A minibinder against janus-B

The target was sex-regulated protein janus-B from Strongyloidea, possibly a single domain of it: MKCFIMSLFRVCSRSAFNTASKFARFSSRPFLVNKAWSHTMPLADVPDVDIDPSGTFKYILIKCTDNSTKEEKHIVRGYYKCHFHADVLKVAREAVGSAFKLKCVGGGRIKHDNAAKDILVYGYSQGYGQADHSISVEILKKRYPDYHITFSNEGY

The starting binder had 82 residues: SVEEWKSYAEELVRFIQENDFSDEEQKALLKAFLEELMASGLSDEEQLEVLNYLKEQFKENKMSDALQQALPAFIDRRFDNQ

Modelled complex:
């Protein structure tokens, strides 16, 4: 059998390998420059919850890591406008910025009834898997202490 | 067959581990693998089985964050059309 990897080289065009631009490390100035112009905010200032106020929408549970301190926490994100869980992750990355590494550790859906003060967390993502919804519920309870908040590992 | 494609997934992992590829080069190799899989004639269910196997291989072999994030995003967009 011809090596499958060698056929991938033919498909994985030269442009993929030619984009490795050589780079001058001119920005190797000391940490002082980074500190002076950094948009770094502490991990605690990243909102634990950012979800739409009503509706049924895709949500993800994210492990958010501060790139400089290596501290991490879980955060919950969900938006009605997002058709895919990957879109939710993209919106979240844009909002928190490059100071943090965001890893989706599972997805699902949230049904948020703001008028009834009721949140249901359920379902899964085909690509990212099912979130540990119990973690998501604990986070949501802190943000919405007067709500009835439950989860189900059923549904999509 | 699914078994052949699982073997190809293992070859991809070994190839990436044995070479010093940048994140961009690794993502390009993954993209090429995915394109060949989509053109393979396997059913959607068979393709998903191969892709879930590759996800497990990336985790078990501690592949880069770039790869471990790119693959679930592809699966999500490809198969999460309900």
């Amino acid at each position: 059998m011809k090596c499958f990897i060698m056929s991938l080289f033919r498909v994985c065009s030269r442009s993929a390998f030619n984009t490795a631009s050589k780079f001058a490390r001119f920005s190797s100035r000391p940490f002082l420059v980074n500190k002076a112009w950094s948009h770094t905010m502490p991990l605690a200032d990243v909102p634990d919850v950012d979800i739409d106020p009503s509706g049924t929408f895709k949500y993800i549970l994210i492990k958010c890591t501060d790139n400089s301190t290596k501290e991490e926490k879980h955060i919950v994100r969900g938006y009605y406008k997002c058709h895919f869980h990957a879109d939710v992750l993209k919106v979240a990355r844009e909002a928190v910025g490059s100071a943090f590494k965001l890893k989706c550790v599972g997805g699902g859906r949230i049904k948020h009834d703001n008028a009834a003060k009721d949140i249901l967390v359920y379902g899964y993502s085909q690509g990212y898997g099912q979130a540990d919804h119990s973690i998501s519920v604990e986070i949501l309870k802190k943000r919405y202490p007067d709500y009835h908040i439950t989860f189900s590992n059923e549904g999509y | 067959s699914v078994e052949e494609w699982k073997s190809y997934a293992e070859e991809l992992v070994r190839f990436i581990q044995e070479n010093d590829f940048s994140d961009e080069e690794q993502k390009a190799l993954l993209k090429a693998f995915l394109e060949e899989l989509m053109a393979s004639g396997l059913s959607d269910e068979e393709q998903l089985e191969v892709l879930n196997y590759l996800k497990e291989q990336f985790k078990e072999n501690k592949m880069s964050d770039a790869l471990q994030q790119a693959l679930p995003a592809f699966i999500d967009r490809r198969f999460d059309n309900q």

The site had two parts. Binder helices 1 and 2 lay against a largely nonpolar helical stretch of the target that included F4, I5, L8, F9 and C12. Binder helix 4 and its trailing loop met a more polar surface, formed by target residues F84 to D87, S125 to Y128, K58, R93, K101 and Y156. All structures and effects described here were computed by comparing predicted interfaces, and none was measured.

The first variant, made from the starting design, was E11L + I75R. Binder E11 had rested against target M1 and I5, and I75 against target Q126 and G127. Predicted affinity was far lower, and the model could not place the binder reliably. A long, charged arginine may have suited the close approach to G127 poorly, although the mutations were not tested separately.

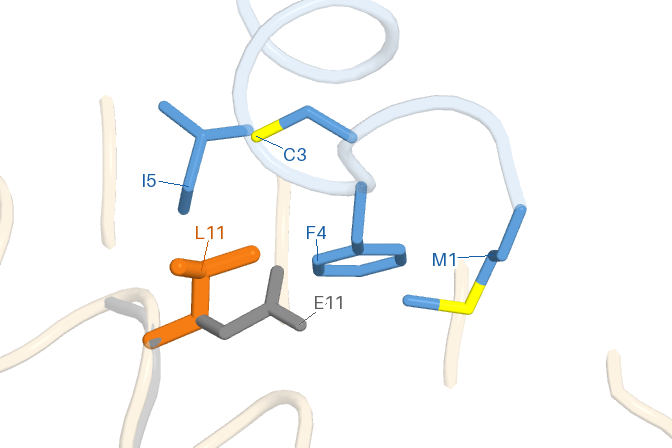
E11L laid onto the earlier pose near target M1, C3, F4 and I5, with the old side chain gray, the new one orange and target residues blue. In every panel, a dashed line is a polar contact in that particular model; the text goes by what most predictions agree on, which may be fewer bonds.

L29K + E36I altered helix 2, where L29 had touched target C12 and E36 had touched target F4. Predicted binding was essentially unchanged, and the starting design remained the running best. K29 lay against target F9 and I36 reached both F4 and L8, while binder F33 lost F4. The nonpolar contacts seemed to have been traded with little net gain.

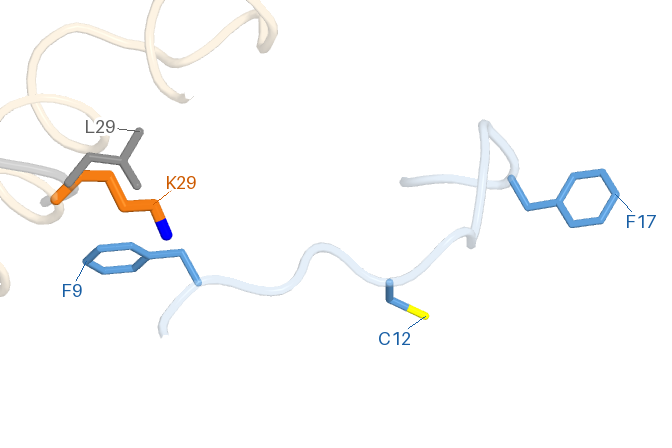
L29K with target F9, C12 and F17.

In W5Y + F15W + A32F, the original residues had met the target's nonpolar helix: W5 at F4, F15 at I5 and F9, and A32 at V11. The variant scored about level with the running best and was set aside. Y5 had no lasting contact, W15 moved to target S13, and F32 took over target C12 from binder L29. This patch apparently accepted several arrangements of large side chains.

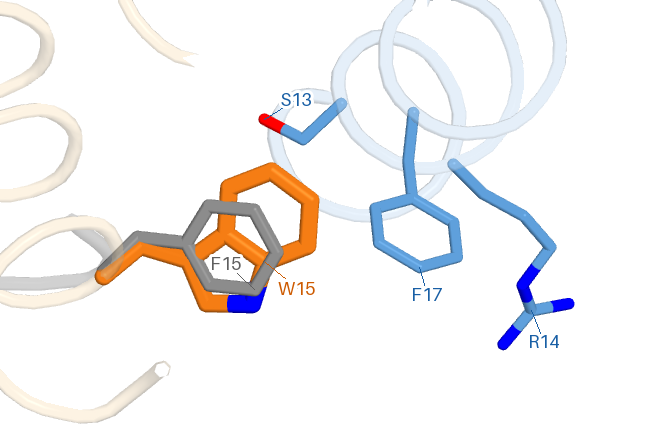
F15W, with the old binder laid onto the new pose, near target S13, R14 and F17.

Next came L29I + R77H. L29 had contacted target C12, while R77, on helix 4, had lain over target F84 and A86 and formed a salt bridge with D87. Predicted affinity hardly moved, and neither mutation was kept. I29 still touched C12, and H77 still covered F84 and A86 without the salt bridge, suggesting that position 77 did not need a positive charge.

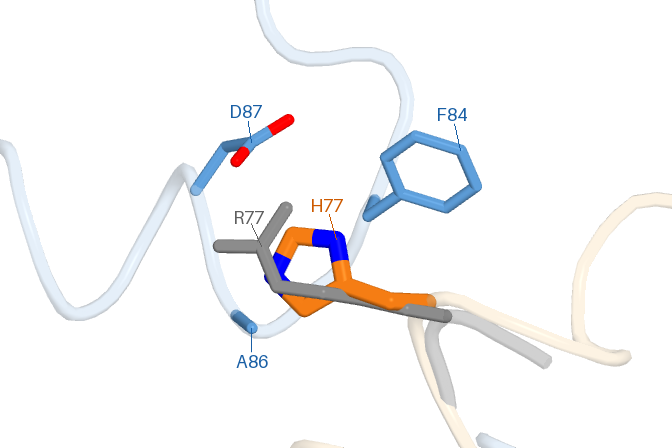
R77H with target F84, A86 and D87.

P72N + F79R changed two helix 4 residues: P72, which sat against target Y128, and F79, which grazed target Q126. By the model, this variant was much less likely to bind, and no dependable pose emerged. Proline offers a compact, nonpolar ring to an aromatic neighbour, a fit that asparagine may have lost. Replacing F79 could also have disturbed the binder's own fold.

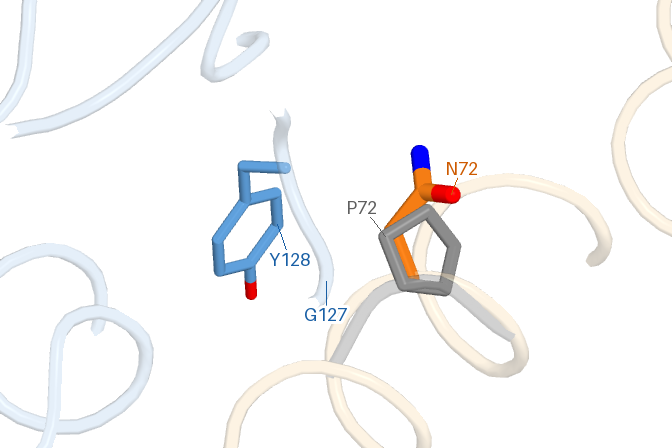
P72N laid onto the earlier pose near target G127 and Y128.

P72W + A73S + D80F involved the same region. P72 had met target Y128, A73 had lightly touched target A86 and Y128, and D80, just past helix 4, had a salt bridge to target K58 and hydrogen bonds to H85 and Y156. Predicted binding was greatly reduced, and the binder's placement became uncertain. Phenylalanine could make none of D80's polar bonds, and tryptophan may have crowded Y128, so either could have been responsible.

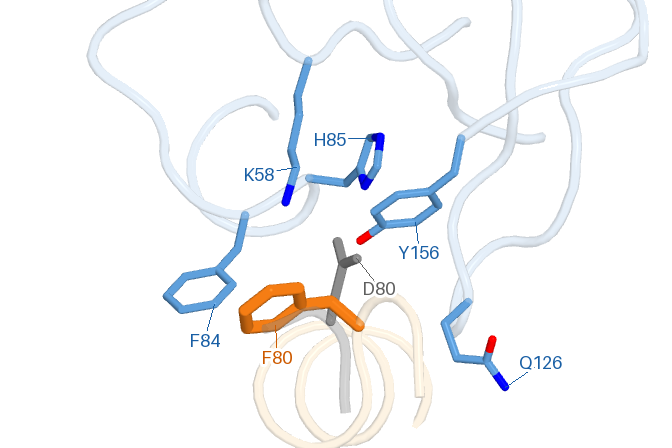
D80F with target K58, F84, H85, Q126 and Y156.

Y8K + R77Y spanned both parts of the site. Y8, on helix 1, had touched target M1 and F4, and R77 had covered target F84 and A86 while pairing with D87. Predicted affinity was higher, and this variant became the running best. K8 retained only F4, whereas Y77 lay across F84, A86 and D87 and formed a hydrogen bond with D87. Tyrosine plausibly suited this spot by combining a broad ring with a hydroxyl donor, though its share of the gain was not isolated.

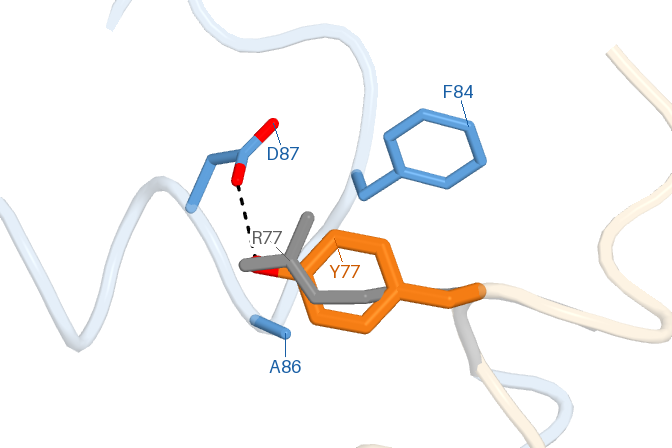
R77Y with target F84, A86 and D87.

On that background, E11I + E25A + Q69D replaced E11, which touched target I5, E25, which touched target F17, and Q69, which only brushed target R93 and Y128. The variant scored far above the running best and took its place. D69 formed a salt bridge with R93, I11 met M1 and F4, and A25 skimmed target S15. The pose shifted, with binder W5 leaving F4 and binder F15 leaving I5 and F9. The new charge pair was an attractive explanation, but the other mutations and the shift could have contributed.

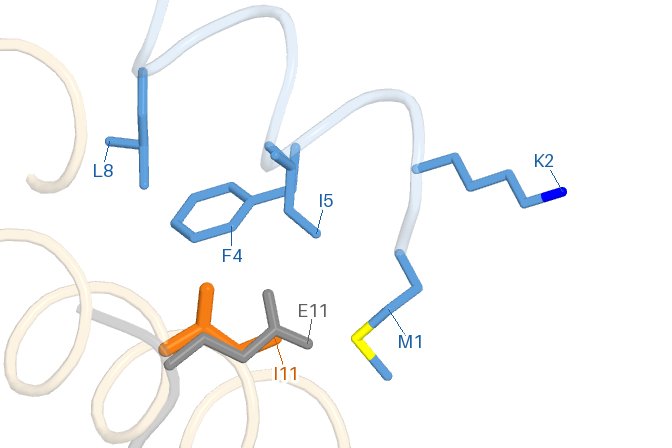
E11I with target M1, K2, F4, I5 and L8.

I11L + E36I followed. I11 had lain against target M1 and F4, and E36 now had a hydrogen bond to target S7. The pair was expected neither to help nor to hurt, and was not carried forward. L11 kept M1, I36 spread over target F4, S7, L8 and V11, and binder W5 and F15 recovered their earlier partners. Wider nonpolar coverage of this helix again brought no evident benefit.

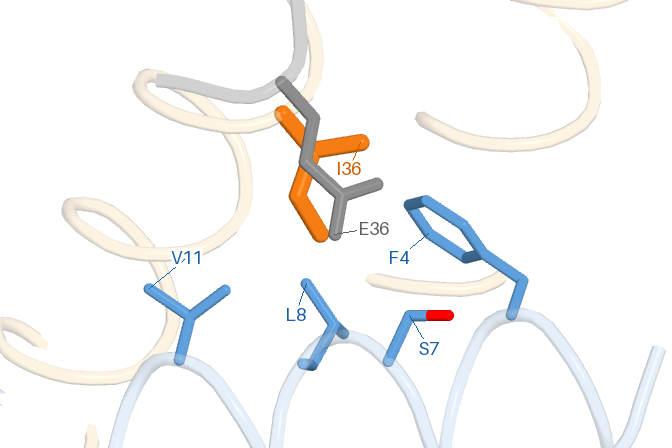
E36I with target F4, S7, L8 and V11.

E36K + D76H + D80L replaced three acidic residues. E36 had bonded to target S7, and D80 had paired with target K58, bonded to Y156 and touched F84. D76, on helix 4, had nestled against target H85, A86 and Y128, with hydrogen bonds to the backbone of H85 and A86 and to the side chains of H85 and S125. Predicted affinity fell steeply, and the model found no trustworthy arrangement. A small carboxylate can accept hydrogen bonds from several directions, which histidine and leucine could not readily imitate, so the losses at 76 and 80 were the likelier causes.

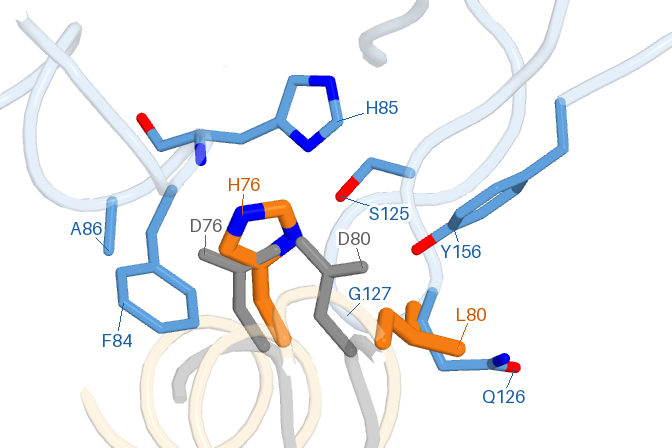
D76H and D80L laid onto the earlier pose near target F84, H85, A86, S125, Q126, G127 and Y156.

Before K8M + Y77T + Q82W, K8 had touched target F4, Y77 had spanned target F84, A86 and D87, and the terminal Q82 had just reached target K58 and R109. The combination was expected to hurt badly. M8 made no consistent contact and T77 kept only F84, although W82 settled against K58 and R109. Threonine was perhaps too short to cover the surface that arginine, histidine and tyrosine had all reached.

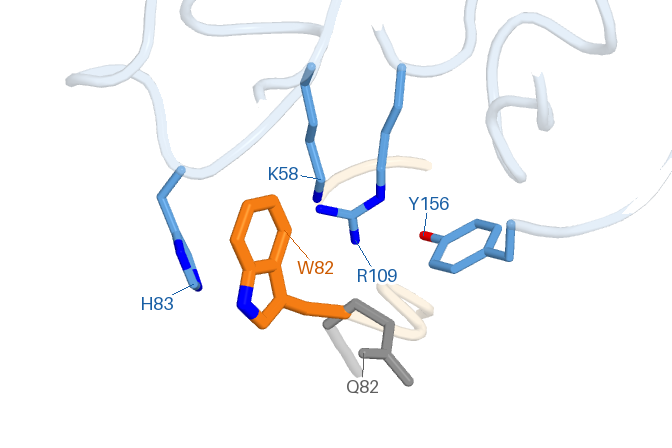
Q82W with target K58, H83, R109 and Y156.

F15M + L48I + D76T changed F15, then against target L8, L48, on helix 3 against target Q126, and D76, with its bonds to target H85, A86 and S125. The variant scored far below the running best and could not be positioned with confidence. Threonine is polar, but it lacks aspartate's charge and reach. Together with the histidine variant, this suggested a specific need for aspartate at 76, though neither mutation was made alone.

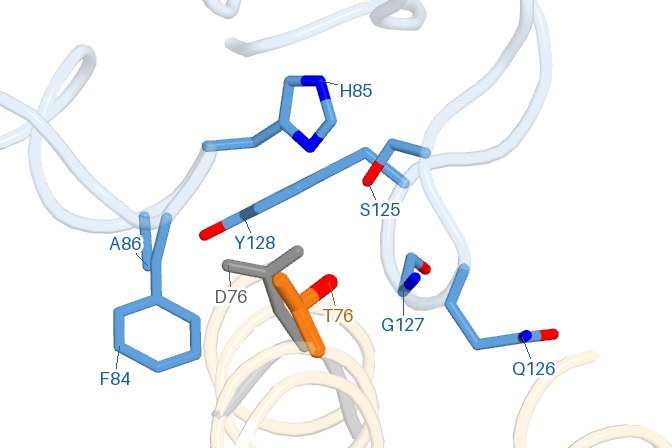
D76T laid onto the earlier pose near target F84, H85, A86, S125, Q126, G127 and Y128.

In A25E + D69P, the outgoing A25 had made glancing contact with target S15, and D69 had paired with target R93. Predicted binding was sharply reduced. Neither new residue held a stable contact with the target. Proline removed the salt bridge and may also have distorted helix 4, but the return of glutamate at 25 could not be excluded as a cause.

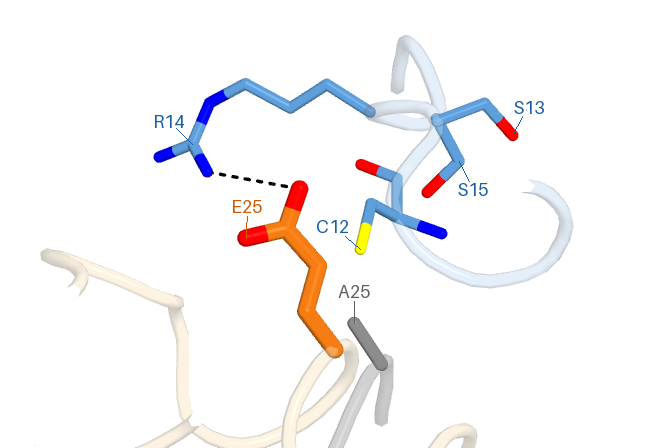
A25E with target C12, S13, R14 and S15.

L29M + Q68W replaced L29, by then against target V11, and Q68, on helix 4 at the fringe of target K103. The model made this variant far less likely to bind. The pose shifted, M29 moved to target L8, and W68 found no regular partner. Binder D80 left target F84 but gained H85 and Q126. These contacts did not explain so large a drop.

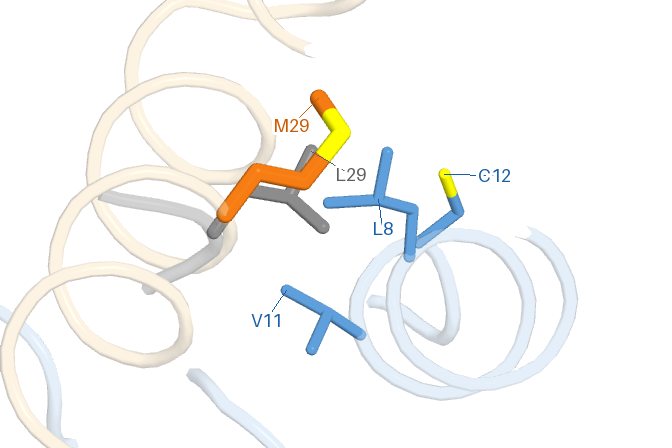
L29M with target L8, V11 and C12.

With F15A + D80N, the residues replaced were F15, which touched target L8, and D80, which engaged target K58, F84 and Y156. Predicted affinity was lower. A15 touched target F9, and N80 made hydrogen bonds to K58 and Y156 but could not form a salt bridge. The amide seemed a partial substitute for the carboxylate, although losing the F15 ring may also have mattered.

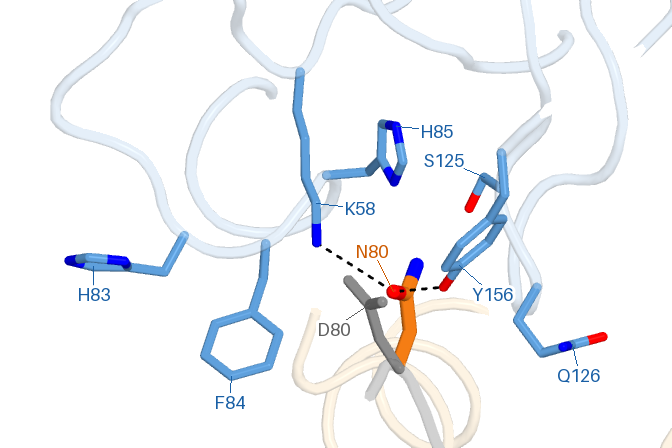
D80N with target K58, H83, F84, H85, S125, Q126 and Y156.

I11E + N81R restored the original residue at 11, where isoleucine had met target M1 and F4, and changed N81, which had scarcely reached target Y156. Predicted binding was improved, giving a new running best. R81 lay along Y156 and bonded to it through its own backbone. E11 returned to M1 and I5, and binder W5 and F15 regained their starting contacts. Similar recoveries had brought no gain with I11L + E36I, so arginine's long side chain against the tyrosine was a plausible contributor.

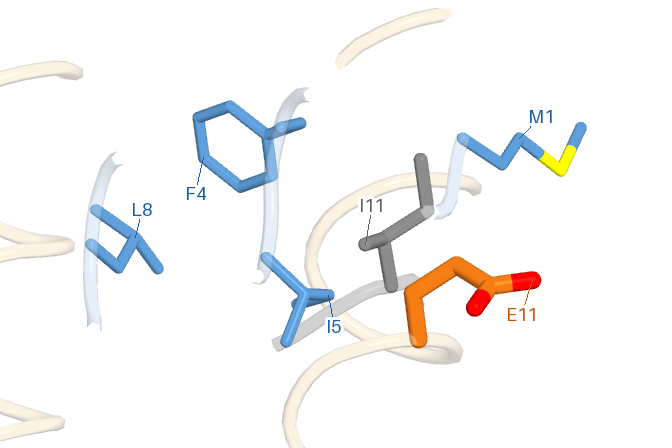
I11E with target M1, F4, I5 and L8.

E11D + A28N + F33V concerned the first two helices. E11 had touched target M1 and I5, A28 had brushed target C12, and F33 had rested on target F4 and L8. The variant scored below the running best. D11 formed a salt bridge with target K2 and N28 a hydrogen bond with target S15, but V33 kept only F4. Binder W5, F15 and F21 lost contacts with F4, I5 and F9 respectively, although F15 found L8 and C12. The new polar bonds apparently did not make up for the smaller side chain at 33 and the rearranged packing.

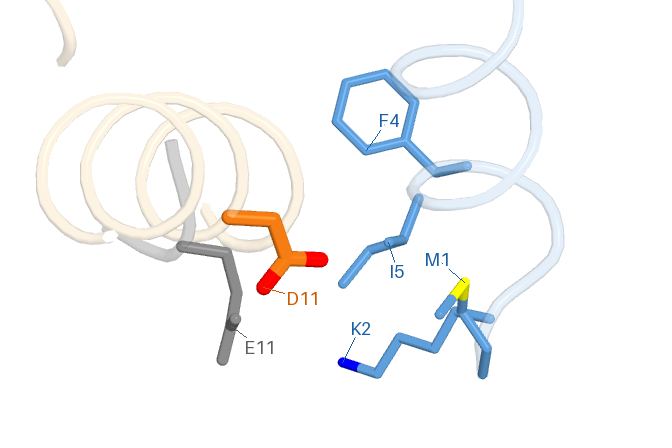
E11D with target M1, K2, F4 and I5.

The best design overall carried Y8K + E25A + Q69D + R77Y + N81R. Its interface was modelled with confidence, and its predicted affinity was far higher than that of the starting design.

Its sequence was: SVEEWKSKAEELVRFIQENDFSDEAQKALLKAFLEELMASGLSDEEQLEVLNYLKEQFKENKMSDALQDALPAFIDYRFDRQ

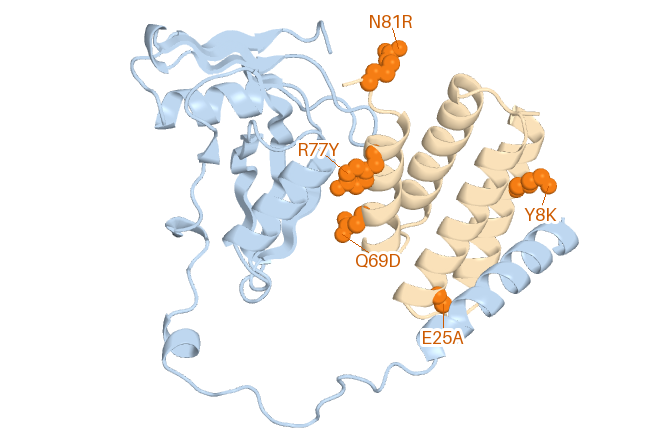
The final complex, with the target pale blue, the binder pale orange and the side chains that differ from the start as orange spheres.

The predictions favored a binder anchored through helix 4 and its trailing loop, with the caution that every variant combined mutations. The preferred acidic residues were D76 against target H85, A86 and S125, D80 against target K58 and Y156, and D69 against target R93, alongside the untested pairing of D65 with target K101. Around them, the model favored compact P72 on target Y128, nonpolar I75 by target Q126 and G127, tyrosine at 77 across target F84 to D87, and arginine at 81 along target Y156. The target's nonpolar helix accepted varied side chains at binder positions 11, 29 and 36, but extra coverage added little, and the best design retained aromatic F15 and F33. The changes to avoid, by these predictions, were removing the carboxylates at 69, 76 or 80, replacing P72, putting arginine at 75 or 79 or tryptophan at 68, and shortening the side chain at 77.